# Tuning a nanobody against a Corynebacterium protein-tyrosine-phosphatase

Target, a Corynebacterium protein-tyrosine-phosphatase: MADTKNHNGTNHNGPKTYSINFVCTGNICRSPMAEVMARQAIKDAGLATQVDIASCGIDGWHVGEGADERTVAELREIGLDGSDHVAQQFGPPAGDTDLFIAMDTGHRSTLIARGVDENRVALMRSFDPEAEDEPSVADPYYGGVDGFTRVRKEIEASLPGLIEHIQSQLD

Starting nanobody, numbered sequentially along the chain: QVQLQESGGGLVQAGGSLRLSCAASGSIINVLFMTWYRQAPGKQREWVATMTNLGRLYYASSVEGRFTLSRDNAKNTVYLQMNSLKPEDTAVYYCNLRLVSGNYWGQGTQVTVSS

The two are predicted to dock like this:
Amino acid sequence: MADTKNHNGTNHNGPKTYSINFVCTGNICRSPMAEVMARQAIKDAGLATQVDIASCGIDGWHVGEGADERTVAELREIGLDGSDHVAQQFGPPAGDTDLFIAMDTGHRSTLIARGVDENRVALMRSFDPEAEDEPSVADPYYGGVDGFTRVRKEIEASLPGLIEHIQSQLD
Amino acid sequence: QVQLQESGGGLVQAGGSLRLSCAASGSIINVLFMTWYRQAPGKQREWVATMTNLGRLYYASSVEGRFTLSRDNAKNTVYLQMNSLKPEDTAVYYCNLRLVSGNYWGQGTQVTVSS
């Protein structure tokens, strides 16, 4: 007779962890930029072993593609490497994420409509205390390089507030 | 659902003091920021002061040194102590509570500083 033990769920006595998923439309412009930048900010804060970071898109048109070359270029301007990104679509496995960070209000609304609890969805710029009300990161896809620089700066301004929130969840 | 109620406004002479209160009720989950704004007639809404969930404080340069944020977590209340008031501080003061899930606003409280 063989007993099979089933290990379910999180180790109750282990260190606390937290998972984040950045969401935009295609997962090639805004959300890969946020993912790479946030991963570095988490590492700089000493939290890398406790925080899992990913990104995905609402649409599946770009699944399997790398980040937009303009996103990669903006990341390179600040010494970061976005060249390993592979676009993914939001789906049931991503639903185990502690916090979804939507790049704009449309992404947030779509996640909620697909059953994600509104208390687990934040706008990216909600973590920027200087951004008012419904702060979206506008889609830079059809614009010039200035749009991608704006996205990077808006994400950058939001990172300190994001780190503080993550810390409060781990404490 | 969260509701905010500001109080403590009124008429005061220049140089005087007021303490504004913002009491929150309802399901308060995952607070990010607690912020005061103000709006004078005919002007755009102006940021005044912010407290983060971990207690960091930020003030607009026009009020720094005169206004002080504090909170009482047991009462779910944020306070704005306003000292050395000037006529240019005259405005409706609004409290904003930012949660992960969204922003909530009070209806505002009038502060009028006479010269």

Every structure and outcome here is predicted, and none comes from a measurement.

## CDR1 and its neighbouring loops

Q: Would L32Y hurt how the nanobody sticks to the target?

A: Yes, it is predicted to hurt badly. In CDR1, L32 rests against target S126, F127 and H165, and with tyrosine no reliable bound arrangement emerges. The ring may be too bulky for this spot.

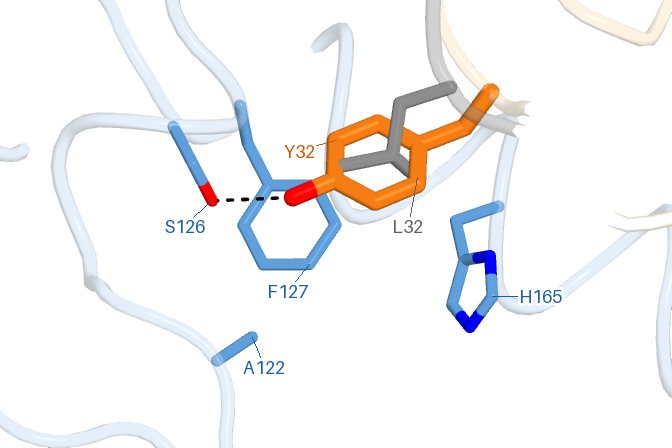
L32Y, with the old side chain gray, the new one orange and target A122, S126, F127 and H165 blue. Each close-up shows one of several predicted models, with close polar atoms joined by dashes; the description keeps to bonds found in a majority of the models.

Q: How does binding shift, if at all, with N30T+V100I?

A: Predicted binding hardly shifts. In CDR3, isoleucine keeps valine's contact with target A122 and adds target L99, N119, F127 and H165. However, T30 loses N30's packing against target H165 and hydrogen bond to target Q169. The effects may cancel, and neither swap is kept.

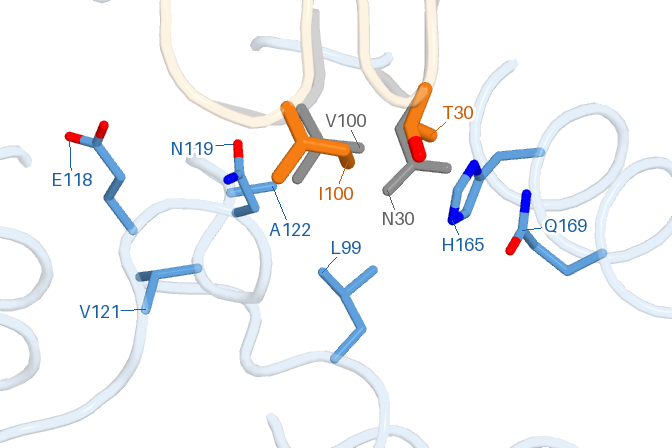
N30T+V100I beside target L99, E118, N119, V121, A122, H165 and Q169.

Q: Is L32I+R56T a mutant I'd regret ordering?

A: No, predicted binding improves, and this becomes the parent sequence, the base for further swaps. I32 keeps only target F127 among leucine's partners, while position 56 in CDR2 trades a salt bridge with target E164 for a hydrogen bond. These contacts do not readily explain the gain, and neither swap can be credited alone.

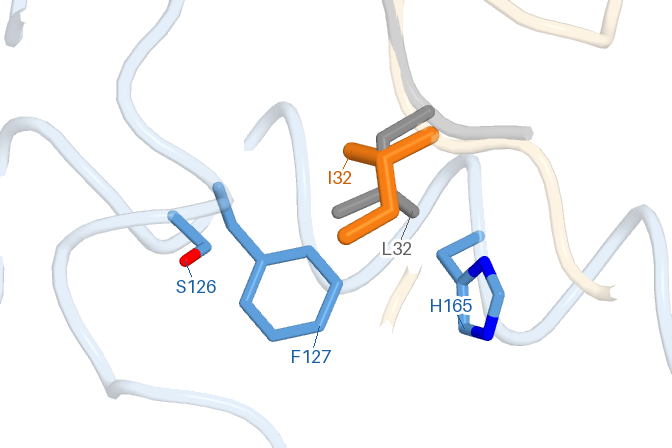
L32I beside target S126, F127 and H165.

## CDR2 and CDR3

Q: Does T56W+Y58L sacrifice binding strength?

A: No, modelled strength is about the same, and the parent sequence stays. W56 lies against target E164 instead of hydrogen bonding to it, and L58 covers target P129 as tyrosine does. These CDR2 positions seem fairly tolerant.

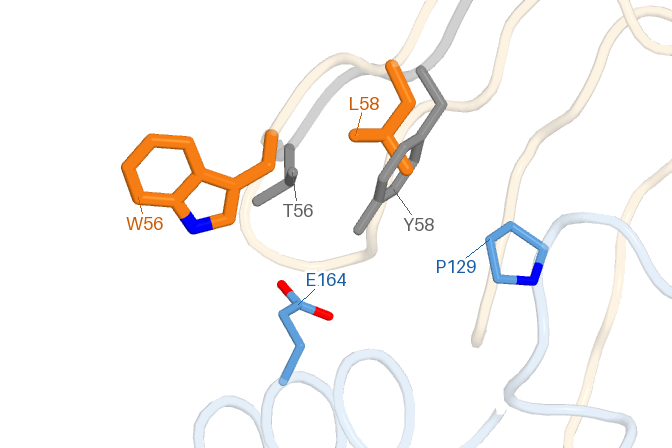
T56W+Y58L beside target P129 and E164.

Q: Would S101A hurt binding?

A: No real effect is predicted, and the swap is not kept. Alanine retains this CDR3 position's contact with target E118, and its backbone gains a hydrogen bond to target R108. The serine hydroxyl appears dispensable.

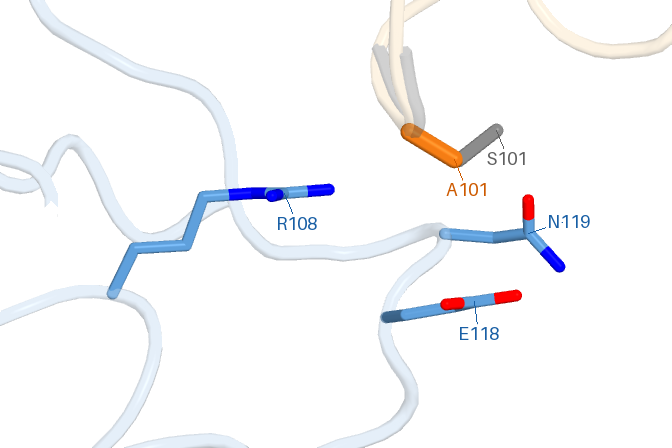
S101A beside target R108, E118 and N119.

Q: Which way, if any, does T52S move binding?

A: Upward, by prediction, so T52S joins the parent sequence. Serine keeps the hydrogen bond from CDR2 to target E164 without threonine's packing against it. Dropping the methyl group may let the hydroxyl meet the carboxylate more comfortably.

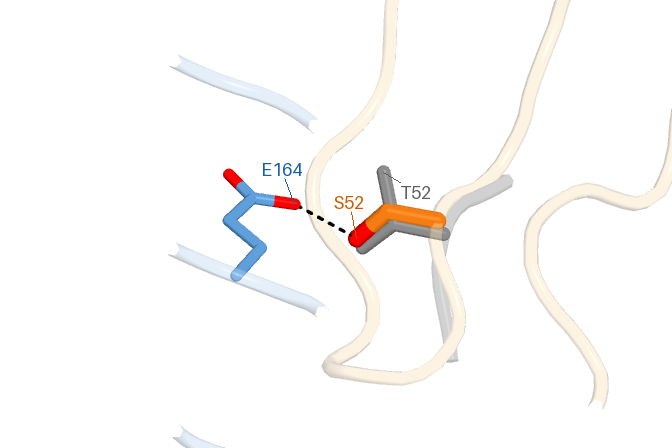
T52S beside target E164.

Q: Would I regret ordering I29T+S52T?

A: Not really; expected binding is about unchanged, and the parent sequence stands. In CDR1, T29 gives up isoleucine's contact with target N119, while T52 again both bonds to and presses against target E164. The contacts leave unclear why restoring threonine costs so little in this pairing.

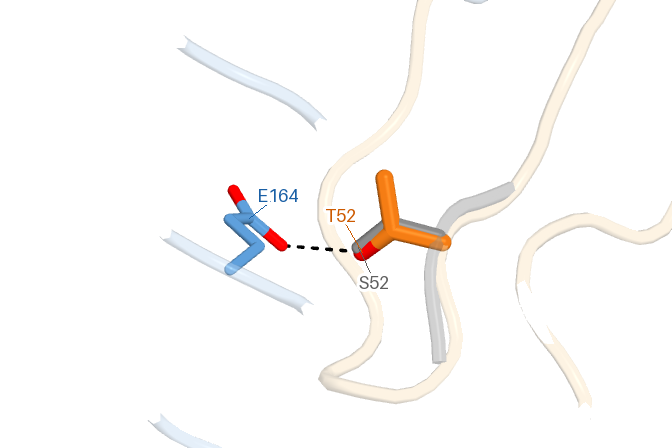
S52T beside target E164.

Q: Does T56R+R98Q give up binding strength?

A: Yes, the predicted loss is large. In CDR3, R98 hydrogen bonds to the target backbone at S126, D128 and A131, whereas the shorter, neutral glutamine bonds only to S126. Binder Y37, W47 and T50 also lose their bonds to that target loop. R56 regains its salt bridge with target E164 and is tolerated in the starting nanobody, so R98Q is the likelier cause.

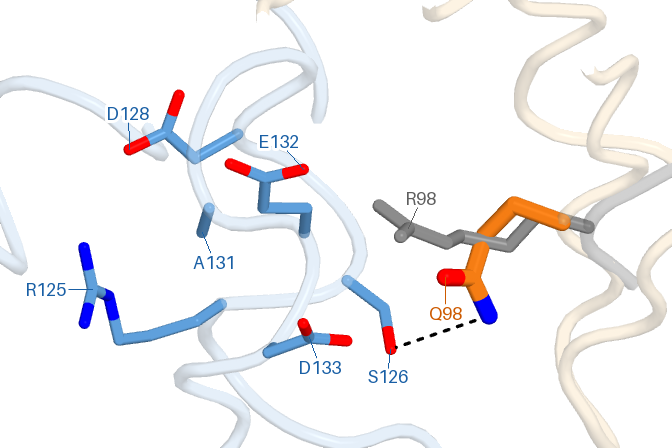
R98Q beside target R125, S126, D128, A131, E132 and D133.

Q: How does binding respond to S52I+T56S?

A: It falls sharply in the prediction. S56 still hydrogen bonds to target E164, but I52 can only lean against it, and binder R45 loses its salt bridge with target E132. Replacing a hydroxyl with a bulky hydrophobic group beside a carboxylate plausibly contributes.

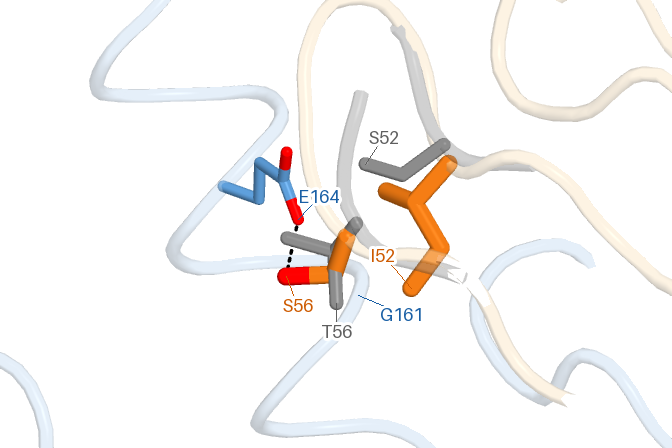
S52I+T56S beside target G161 and E164.

Q: Is R98D an order I'd regret?

A: Probably; predicted binding gets far worse. The mutant finds no convincing placement on the target. Arginine donates hydrogen bonds to the backbone of target S126, D128 and A131, and a short, negative aspartate would likely repel those carbonyl oxygens.

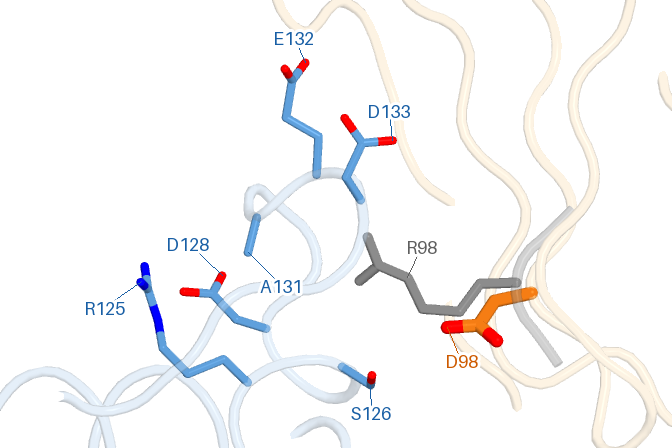
R98D laid onto the parent sequence's pose, beside target R125, S126, D128, A131, E132 and D133.

## In and around CDR1 and CDR2

Q: Does I29Q+L54H cost binding strength?

A: Yes, computed strength drops. Q29 only grazes target N119, where isoleucine makes steady contact. L54 lies along target helix residues E164, Q167 and S168, while histidine merely brushes target E164, Q167 and D171. Looser packing at either position could be responsible.

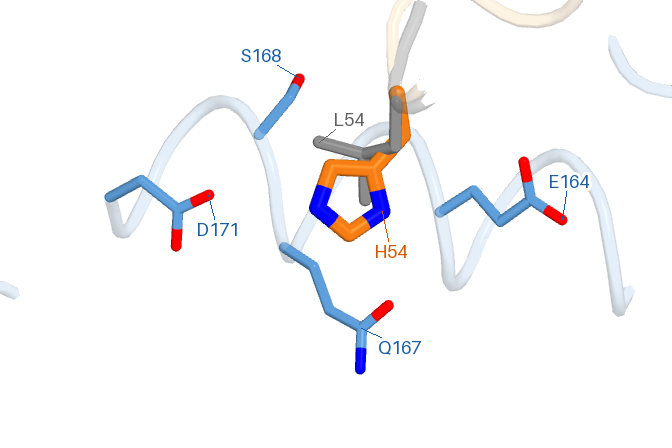
L54H beside target E164, Q167, S168 and D171.

Q: Would T50E+Y58L hurt the nanobody's hold?

A: Yes, it is predicted to hurt greatly, leaving no dependable bound structure. Both original residues touch target P129, and T50 also hydrogen bonds to its backbone. Since Y58L is tolerated alongside T56W, suspicion falls on the glutamate, which brings negative charge toward an acidic target loop.

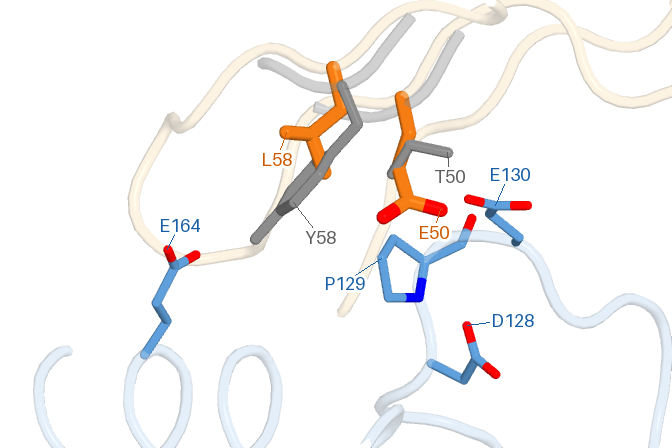
T50E+Y58L laid onto the parent sequence's pose, beside target D128, P129, E130 and E164.

Q: How does binding shift, if at all, with I28L?

A: The predicted shift is downward. Neither residue touches the target steadily, yet neighbouring I29 and N30 lose their contacts with target N119. Position 28 may act indirectly by shaping CDR1.

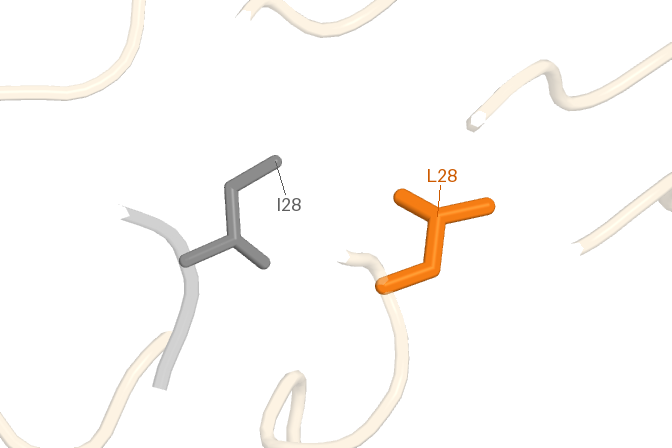
I28L, with the old binder laid onto the new pose and no target residue near enough to draw.

## Around target N119 and E164

Q: Would I regret ordering M34R+L99R?

A: No, binding is expected to improve, and both swaps enter the parent sequence. In CDR3, R99 hydrogen bonds to target N119, whereas leucine has no steady target contact; binder I29 and N30 lose their hold on that residue. Position 34 in CDR1 makes no lasting target contact either way. The new bond may help, but the swaps are not tested separately.

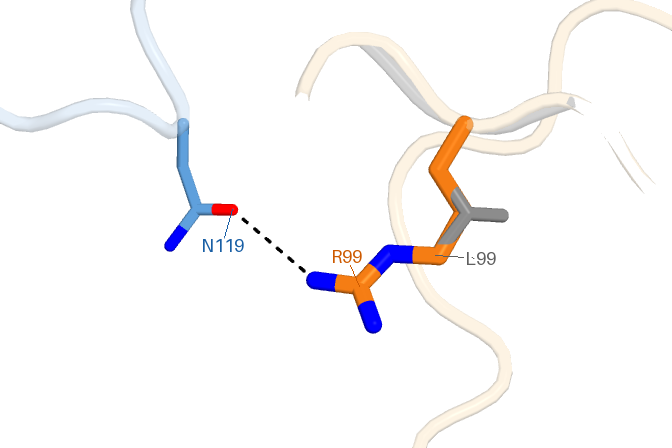
L99R beside target N119.

Q: Does I32L+N53L sacrifice binding strength?

A: Yes, much of the modelled strength goes. L32 regains target S126 and H165. In CDR2, L53 settles against target S168, which asparagine only skims, and its backbone bonds to target E164. Meanwhile binder Y37, R45 and W47 lose polar contacts with target A131, D133 and P129, suggesting a shift toward the helix at the loop's expense.

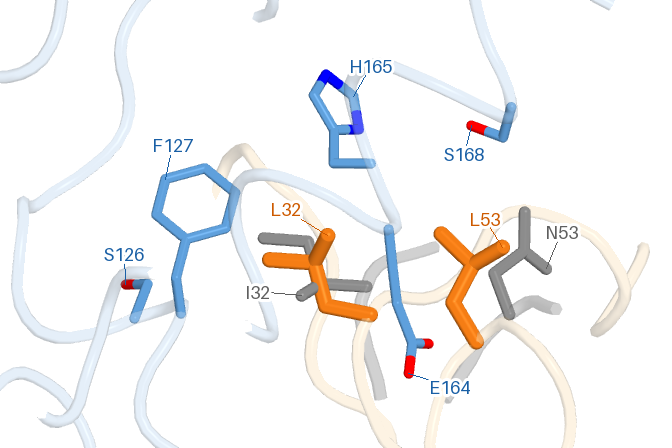
I32L+N53L beside target S126, F127, E164, H165 and S168.

Q: Would N30R+S52A hurt binding?

A: Yes, a large loss is predicted. R30 makes firmer contact with target N119, but binder R99 loses its hydrogen bond there. A52 touches target E164 without serine's hydrogen bond, and new backbone bonds from binder L54 and G55 to that glutamate apparently fail to compensate. Either swap could be responsible.

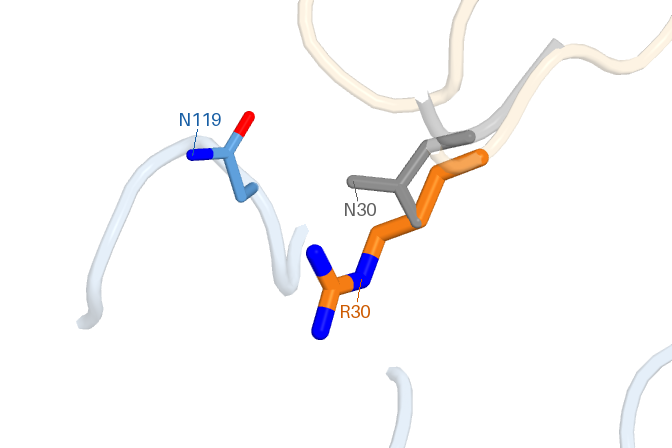
N30R beside target N119.

## The whole interface

The best design carries L32I+M34R+T52S+R56T+L99R and is predicted to bind far better than the start, with a confidently modelled interface.

Its sequence: QVQLQESGGGLVQAGGSLRLSCAASGSIINVIFRTWYRQAPGKQREWVATMSNLGTLYYASSVEGRFTLSRDNAKNTVYLQMNSLKPEDTAVYYCNLRRVSGNYWGQGTQVTVSS

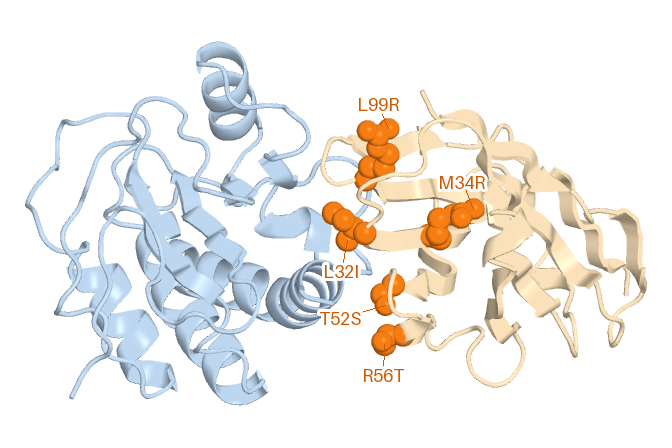
The final complex, with the target pale blue, the binder pale orange and side chains that differ from the start as orange spheres.

The predictions favor a binder that hydrogen bonds to the target backbone from S126 to D133. Arginine at binder position 98 is central, supported by T50, N103 and framework residues Y37 and W47. Binder R45 pairs with target E132 and D133, which binder W105 also contacts. Hydrophobic binder residues I32 and F33 cover target F127.

At the target helix, the predictions favor a small hydroxyl side chain at binder position 52 facing target E164, with leucine at 54 alongside. They also favor keeping binder I28 and adding R34 and R99 together, the latter reaching target N119. Binder positions 56, 58, 100 and 101 appear more forgiving.

They argue against tyrosine at binder position 32 and replacing R98, and, less certainly because the swaps are paired, against an acid at 50 or losing the hydroxyl at 52. Extra contacts elsewhere are not expected to make up for a looser hold on the target's acidic loop.